Biochemist: The surface this antibody Fv covers is mostly strands and adjoining loops of an Activator of Hsp90 ATPase-like protein from Actinomycetes.

The target sequence is: MSSKQWKVHFKSAPSEVYRALSTPLGRSRFWAESAKETDGVIHFVLPGERTDDSPIEKAVKDRVYAVRYFGRLLTFFITLDEESNGTDLTLAYEAPDIQDPAAIEADAATWVSLLLRLKASVDFGVDLRNHDNTRTTHYADGV

The starting Fv is: VH: QVQLKESGPGLVAPSQSLSITCTVSGFSLTGYAVHWVRQPPGKGLEWLGVIKPAGSKYYNSALMSRLSINRDNSKSQVFLKLNSLQTDDTAIYYCARYLSIEDEALAYWGQGTLVTVSA VL: DIQMTQSPASLSASVGETVTITCRASENVMDLLAWYQHKQGKSPQLLVYNANELEEGVPSRFSGSGSGTQFSLKINSLQPEDFGSYYCQHYLKAPYTFGGGTKLEIK

The predicted pose of the binder on its target:
Amino acid sequence: MSSKQWKVHFKSAPSEVYRALSTPLGRSRFWAESAKETDGVIHFVLPGERTDDSPIEKAVKDRVYAVRYFGRLLTFFITLDEESNGTDLTLAYEAPDIQDPAAIEADAATWVSLLLRLKASVDFGVDLRNHDNTRTTHYADGV
Amino acid sequence: QVQLKESGPGLVAPSQSLSITCTVSGFSLTGYAVHWVRQPPGKGLEWLGVIKPAGSKYYNSALMSRLSINRDNSKSQVFLKLNSLQTDDTAIYYCARYLSIEDEALAYWGQGTLVTVSA
Amino acid sequence: DIQMTQSPASLSASVGETVTITCRASENVMDLLAWYQHKQGKSPQLLVYNANELEEGVPSRFSGSGSGTQFSLKINSLQPEDFGSYYCQHYLKAPYTFGGGTKLEIK
């Protein structure tokens, strides 16, 4: 299976993007209900009592952050955009143990949603997530 | 104090398997990655692979069908195994650790162990 | 995989001269590049990391520069102990490939 990637531009500096990804507080604003970490492992708690103990695979400050999330390797490459003094973020997705093309495609929608939630949180201080537990089926803003 | 030391077989016949042990001290294998690097005689450094703190493994693309890395955290040991040896697998084998969690340049190296693959 | 192309493959120079070794990455590796010295019979020694940061204990006559895909190691005022081989390595993403090396011979 080949890897896939997506790019998103931020007005915010690389350090702000890195902090949103790399800290429990940052992750709690867009990614999960809770994302505390111990000993290099992030303990994600998502709506619906979904959890994962996700190893941090790389943590180079303001440059690269990588997490093995529910078995998928997510690598965030963080690059200064000198023209805007903002950030170009590339998410690279690798799932060597998932061979079903339909599952890979479904994951892609999840990563696009995650990236747009990150942008809203970092650049605008807005939480796009659906926090209404009565809106559970077929909502694009579900987590 | 951070230390790494390789221990290997010296001489091995072709088609057999190579096993090298890297014994570490001064740090925990659950806290730091360990890399393997080799240098064949008269040639350059070749990166072989890495085992990350959580146990994830990454390998040189050309060697990945023959190469495996494992560890025993309680013994502070990392193991390199290379199958189906050829004479061009003759090299000095090193294990190494990065400078820090945030600076992944390889600052700490073992002394190296020479492995000769000869009929 | 990211390929690292080092130039020149070999270099002869006199004590006191200044030399420059170059390294080119096939993809943008940011500043995640290191330079190593490797003398025969010894373990590799880290000289420069993050493209331009000098490792502790390394003489200030060594310096690194560059970012993205083009990098240089400069050695001012060569000393007899500087002979040996020099390697660049990126560490952006696995595999963490080395350059082909530069053999520096002192005349």
């Amino acid at each position: 299976m080949s890897s896939k990637q997506w790019k998103v531009h931020f007005k915010s500096a690389p350090s702000e993007v890195y902090r949103a990804l790399s800290t429990p507080l940052g992750r709690s604003r867009f990614w999960a209900e809770s994302a505390k970490e111990t000993d290099g492992v992030i303990h994600f708690v998502l709506p619906g009592e979904r959890t994962d103990d996700s190893p941090i695979e790389k943590a180079v400050k303001d440059r690269v952050y990588a997490v093995r999330y529910f078995g998928r390797l997510l690598t965030f490459f963080i690059t200064l955009d000198e023209e805007s003094n903002g950030t170009d973020l590339t998410l690279a997705y690798e799932a060597p143990d998932i061979q079903d093309p339909a599952a890979i495609e479904a994951d892609a929608a999840t990563w696009v949603s995650l990236l747009l939630r990150l942008k809203a949180s970092v650049d605008f201080g807005v939480d796009l997530r659906n926090h209404d537990n009565t809106r559970t089926t077929h909502y694009a803003d579900g987590v | 104090q951070v230390q790494l030391k390789e221990s290997g077989p010296g001489l091995v016949a072709p088609s057999q398997s190579l096993s090298i042990t890297c014994t570490v001290s001064g740090f925990s294998l659950t806290g730091y990655a360990v890399h393997w690097v080799r240098q064949p005689p008269g040639k350059g450094l070749e990166w072989l692979g890495v085992i990350k703190p959580a146990g994830s493994k990454y390998y040189n693309s050309a060697l990945m069908s023959r190469l495996s890395i494992n560890r025993d955290n309680s013994k502070s040991q990392v193991f390199l195994k290379l199958n189906s040896l050829q004479t061009d697998d003759t090299a000095i084998y090193y294990c190494a650790r990065y400078l820090s969690i945030e600076d992944e340049a390889l600052a700490y190296w073992g002394q190296g162990t020479l492995v000769t693959v000869s009929a | 995989d990211i390929q690292m192309t080092q130039s020149p493959a070999s270099l002869s120079a006199s004590v006191g001269e200044t030399v420059t070794i170059t390294c080119r990455a096939s993809e943008n590796v940011m500043d995640l590049l290191a330079w190593y010295q490797h003398k025969q019979g010894k373990s590799p020694q880290l000289l420069v990391y993050n493209a331009n940061e000098l490792e502790e204990g390394v003489p200030s006559r060594f310096s690194g520069s560059g970012s993205g895909t083009q990098f240089s190691l400069k050695i001012n005022s060569l000393q007899p102990e500087d002979f040996g081989s020099y390697y660049c390595q990126h560490y952006l993403k696995a595999p963490y490939t080395f350059g082909g090396g530069t053999k520096l011979e002192i005349k």

Structural biologist: All structures and effects on binding here are computed, not measured. Numbering runs sequentially along each chain, and binder residues are marked VH or VL. Each round is compared with the reference, the best design so far.

Biochemist: Is binding better with glutamate in place of VH Asp103 and isoleucine in place of VL Leu32?

Structural biologist: Better, yes, as predicted, so this becomes the reference. In CDR-L1, Leu32 only grazes target Val60 and Val64, whereas isoleucine rests against target Arg63 and Val64. In CDR-H3, Asp103 has no lasting contact, and glutamate just reaches target Ala59 and Lys61. Hydrogen bonds also appear from VH Thr30 to target Asp39 and from VH Glu102 to target Tyr18. A snugger hydrophobic fit may help, but neither mutation can take the credit alone.

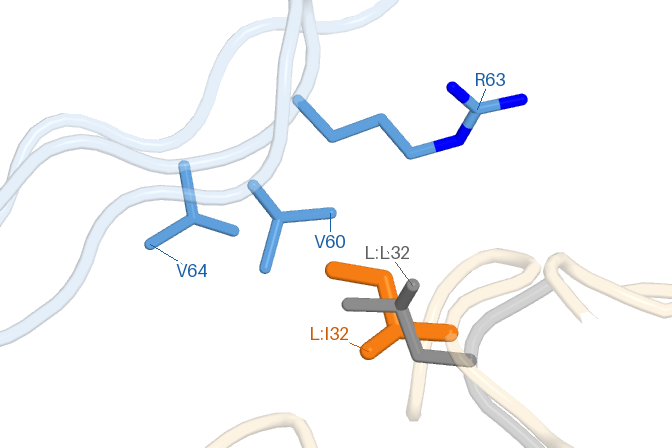
Isoleucine in place of VL Leu32 near target Val60, Arg63 and Val64, with the old side chain gray, the new orange and the target blue. The close-ups each come from a single predicted structure, whose polar contacts are dashed; the discussion ignores those that don't recur across predictions.

Biochemist: Are tryptophan in place of VL Met30 and serine in place of VL Asp31 likely to gain or lose affinity?

Structural biologist: They are predicted to lose affinity. Met30 lies against target Arg63, while tryptophan lies against target Phe77 and Thr90 instead. Serine keeps a hydrogen bond to Arg63 but gives up aspartate's salt bridge. Loosening both holds on that arginine may explain the loss.

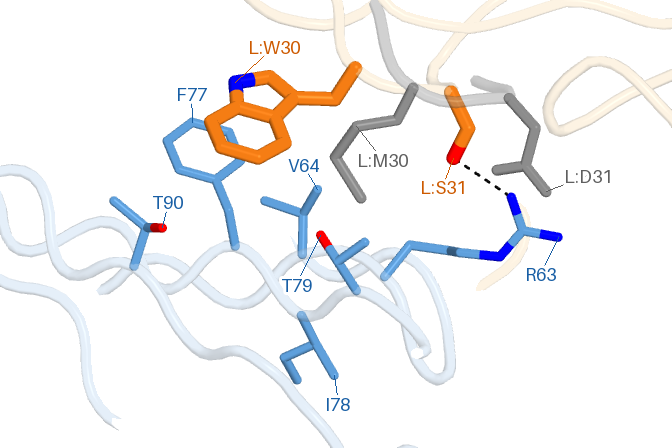
Tryptophan in place of VL Met30 and serine in place of VL Asp31, near target Arg63, Phe77 and Thr90.

Biochemist: Do tyrosine in place of VH Glu102 and tryptophan in place of VH Glu104 improve recognition?

Structural biologist: No, predicted recognition worsens sharply, and the Fv cannot be placed reliably. In the reference, Glu102 hydrogen-bonds to target Tyr18 and lies along target Lys61, their backbones also bonded. Glu104 forms a salt bridge with target Lys58 and a hydrogen bond to the backbone of target Ala59. Bulky, neutral rings probably suit this lysine-bearing stretch poorly.

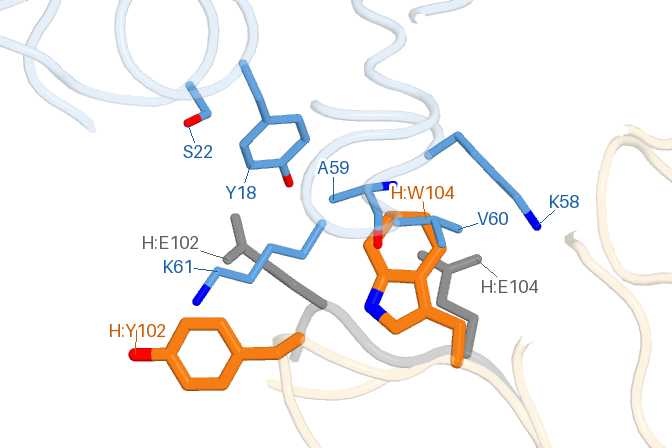
Tyrosine in place of VH Glu102 and tryptophan in place of VH Glu104, laid onto the reference pose near target Tyr18, Lys58 and Lys61.

Biochemist: With serine in place of VH Gly31, does the Fv bind less well than the reference?

Structural biologist: No, it is expected to bind about as well, and the reference stays. Neither residue makes a steady target contact from this CDR-H1 position.

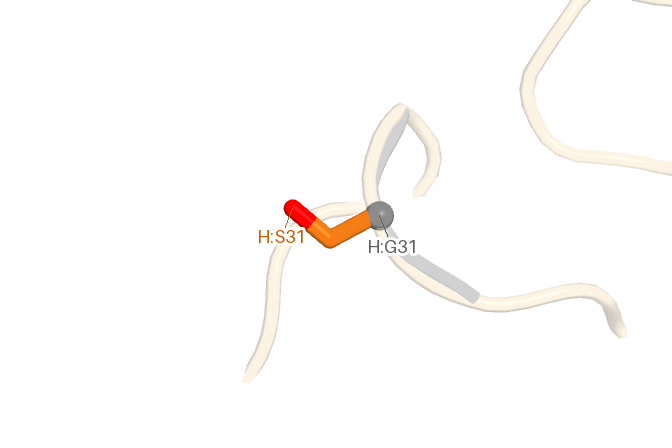
Serine in place of VH Gly31, with no target residue close enough to draw.

Biochemist: Does it bind better with serine in place of VL Glu53?

Structural biologist: No, about the same in the prediction, so we keep glutamate. Its salt bridge from CDR-L2 to target Arg63 disappears, and serine makes no lasting contact. That bridge seems dispensable, perhaps because VL Asp31 already pairs with the arginine.

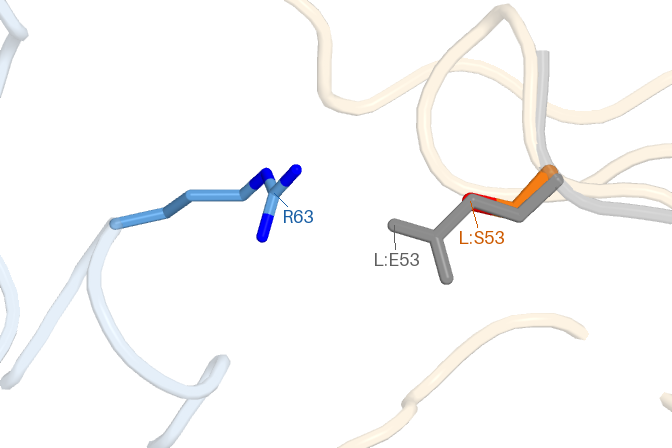
Serine in place of VL Glu53, near target Arg63.

Biochemist: Does binding get worse or better with phenylalanine in place of VL Met30 and aspartate in place of VL Leu92?

Structural biologist: Much worse, by prediction, with no trustworthy pose. In the reference, Met30 leans on target Arg63, and Leu92 in CDR-L3 leans on target Phe77. A charge beside that aromatic ring could be costly, as could a rigid ring replacing flexible methionine, but this round cannot separate them.

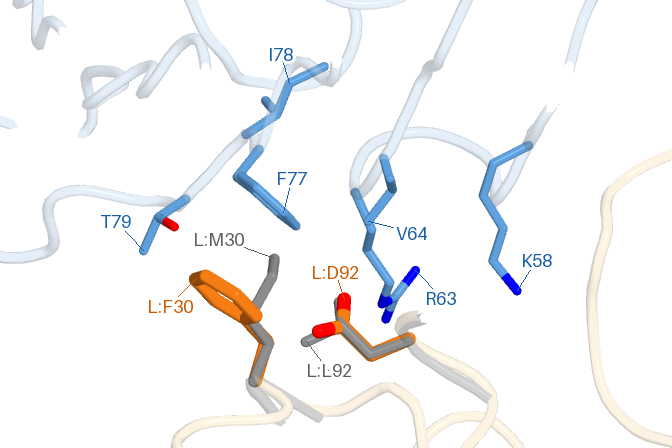
Phenylalanine in place of VL Met30 and aspartate in place of VL Leu92, laid onto the reference pose near target Arg63 and Phe77.

Biochemist: Is binding better after putting threonine in place of VH Ser56 and glutamine in place of VL Asp31?

Structural biologist: No, it is modelled as worse. Ser56 in CDR-H2 hydrogen-bonds to target Glu57, which threonine only brushes. Neutral glutamine likewise brushes target Arg63, without aspartate's salt bridge. Both variants lacking VL Asp31 fare worse, suggesting its charge matters, though each carries a second mutation.

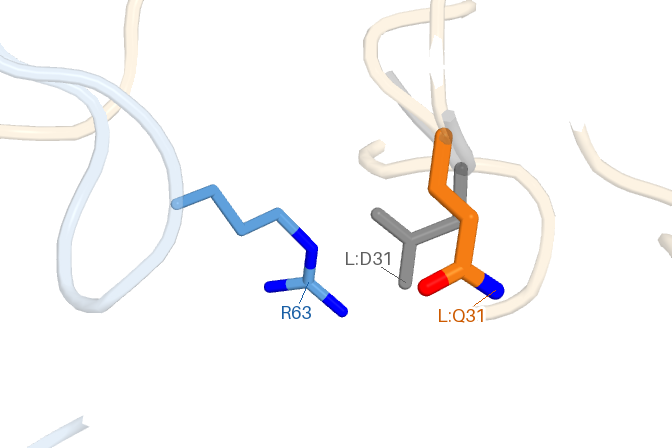
Glutamine in place of VL Asp31, near target Arg63.

Biochemist: Should lysine in place of VH Glu102 gain or lose affinity?

Structural biologist: It is expected to lose a great deal, and no dependable pose emerges. Glutamate accepts a hydrogen bond from target Tyr18 and lies beside target Lys61. Lysine cannot accept that bond and would bring like charges together, which plausibly explains the loss.

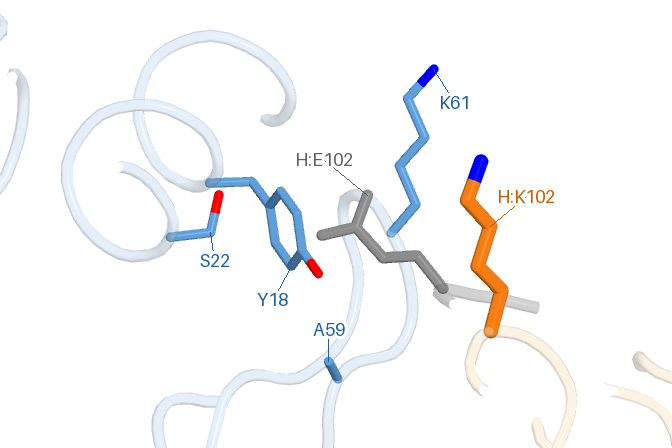
Lysine in place of VH Glu102, near target Tyr18 and Lys61.

Biochemist: Does lysine in place of VH Tyr58 confer improved recognition?

Structural biologist: No, computed recognition worsens. The tyrosine hydrogen-bonds to target Glu57, whereas lysine sits near the positive target Arg68. VH Lys52 gains a salt bridge to Glu57, but that apparently fails to offset the lost bond and new repulsion.

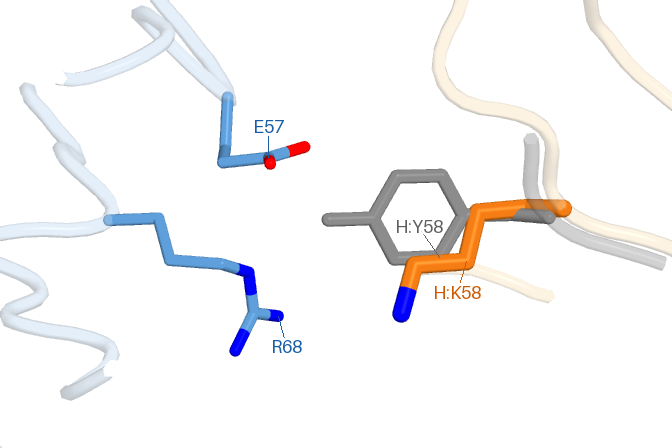
Lysine in place of VH Tyr58, near target Glu57 and Arg68.

Biochemist: Does the variant with isoleucine in place of VL Met30 bind less well than the reference?

Structural biologist: Yes, far less well in the prediction. Methionine rests on target Arg63, while isoleucine makes only glancing contact with target Phe77 and Thr79. Given the tryptophan and phenylalanine variants too, I infer that hydrophobicity is not enough and that a slender, flexible chain fits here.

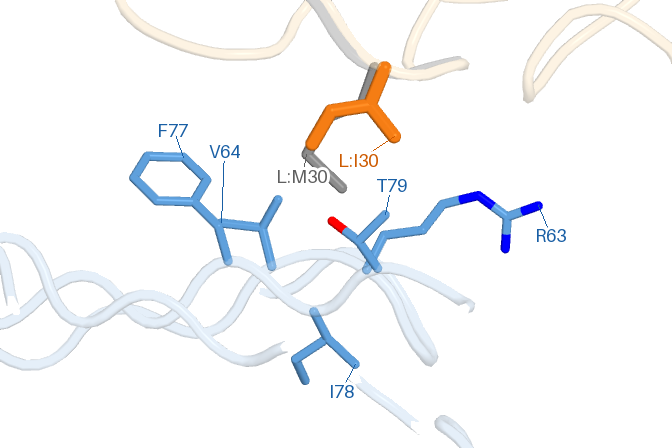
Isoleucine in place of VL Met30, near target Arg63, Phe77 and Thr79.

Biochemist: Does the Fv bind better with arginine in place of VH Glu104?

Structural biologist: No, predicted binding is far worse, and the pose is uncertain. Glutamate pairs with target Lys58, bonds to the target Ala59 backbone and lies against target Val60. Arginine would face the lysine with a like charge and, like tryptophan, lacks the carboxylate this spot seems to want.

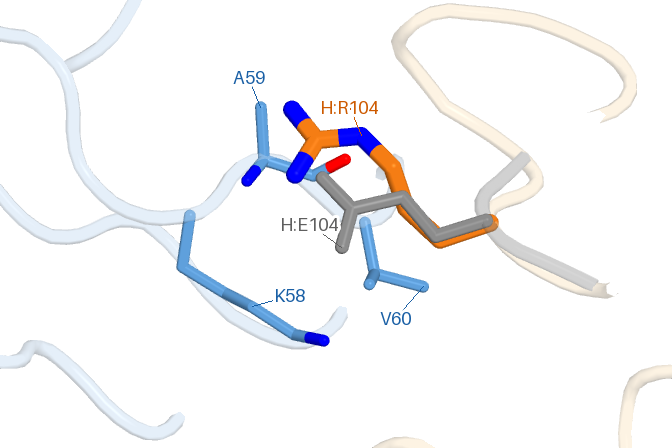
Arginine in place of VH Glu104, laid onto the reference pose near target Lys58, Ala59 and Val60.

Biochemist: Is it worse or better with aspartate in place of VH Glu103 and phenylalanine in place of VL Leu92?

Structural biologist: Far worse, the prediction says. Restored Asp103 still skims target Ala59 but no longer reaches target Lys61, and VH Glu104 loses its hydrogen bond to the Ala59 backbone. Phenylalanine sits against target Phe77, as leucine does. These modest changes do not fully explain so large a drop.

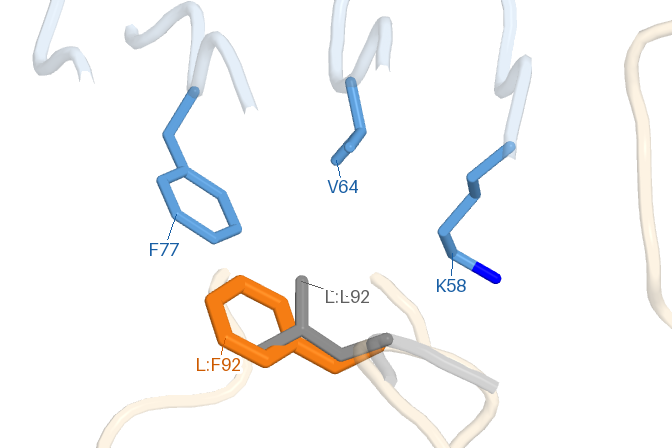
Phenylalanine in place of VL Leu92, near target Lys58, Val64 and Phe77.

Biochemist: Is binding better with leucine in place of VH Lys52, or not?

Structural biologist: Better, yes, in the model, and this is the new reference. The CDR-H2 lysine hydrogen-bonds to the backbone of target Glu57 but sits close to target Lys58. Leucine simply nestles against Glu57. Removing the repulsion seems worth more than the lost bond.

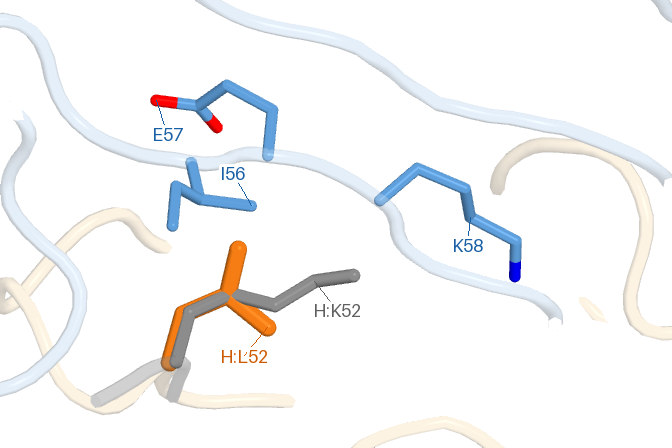
Leucine in place of VH Lys52, near target Ile56, Glu57 and Lys58.

Biochemist: Are tyrosine in place of VH Leu52 and threonine in place of VH Tyr98 likely to gain or lose affinity?

Structural biologist: Likely neither; predicted affinity holds, and the reference stays. Tyrosine lies against target Glu57 as leucine does, consistent with VH position 52 accepting different uncharged side chains. At position 98 in CDR-H3, neither residue steadily touches the target.

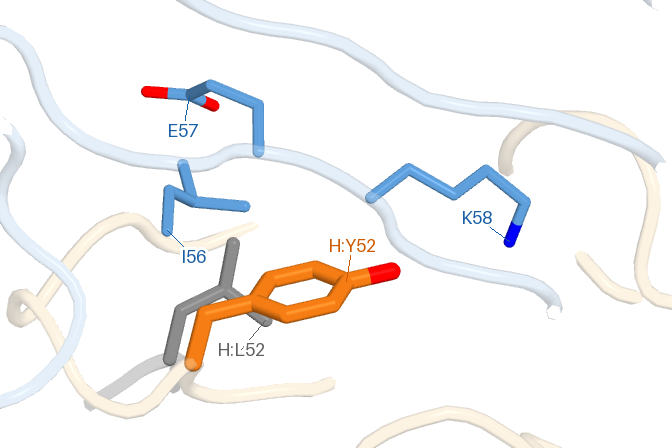
Tyrosine in place of VH Leu52, near target Ile56, Glu57 and Lys58.

Biochemist: Does glutamate in place of VH Tyr98 improve recognition?

Structural biologist: Yes, predicted recognition improves, making this the reference. Glutamate has no steady target contact either, although VH Glu104 now settles against target Ala59. The effect may be indirect; the contacts do not really explain it.

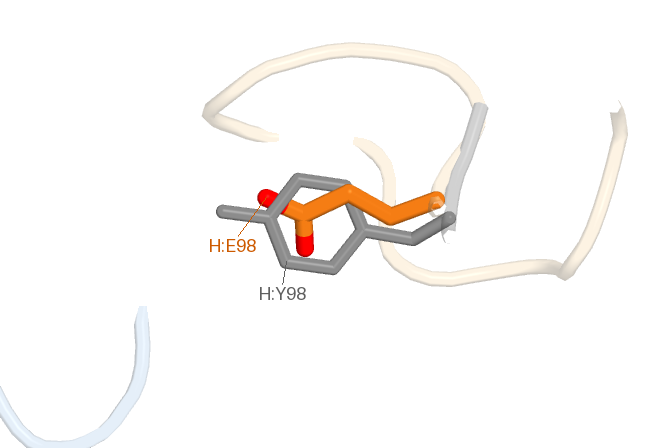
Glutamate in place of VH Tyr98, with no target residue close enough to draw.

Biochemist: Which design is best overall?

Structural biologist: That one, carrying VH Leu52, Glu98 and Glu103 with VL Ile32. It is predicted to bind far better than the start, with a confidently modelled interface.

Its sequence is: VH: QVQLKESGPGLVAPSQSLSITCTVSGFSLTGYAVHWVRQPPGKGLEWLGVILPAGSKYYNSALMSRLSINRDNSKSQVFLKLNSLQTDDTAIYYCARELSIEEEALAYWGQGTLVTVSA VL: DIQMTQSPASLSASVGETVTITCRASENVMDILAWYQHKQGKSPQLLVYNANELEEGVPSRFSGSGSGTQFSLKINSLQPEDFGSYYCQHYLKAPYTFGGGTKLEIK

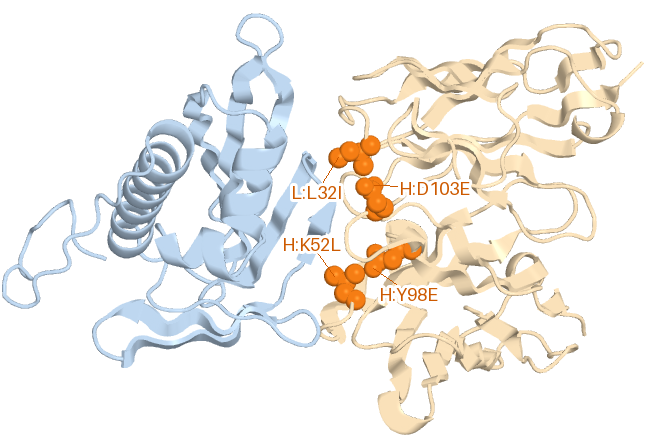
The whole final complex, with the target pale blue, the binder pale orange and side chains that differ from the start as orange spheres.

Biochemist: So what does this target want from a binder?

Structural biologist: The predictions favor glutamates at VH 102 and 104, facing target Tyr18, Lys61 and Lys58. Beside target Glu57, they favor an uncharged residue at VH 52 and hydrogen-bonding VH Tyr58. Around target Arg63 and Val64, they favor flexible VL Met30. VH Glu98 helps for unclear reasons.

Evidence from paired mutations also supports VH Ser56 and Glu103, acidic VL Asp31, hydrophobic VL Ile32, and VL Leu92 against target Phe77. Avoid positive charges near target Lys58, Lys61 and Arg68, and branched or aromatic replacements for VL Met30.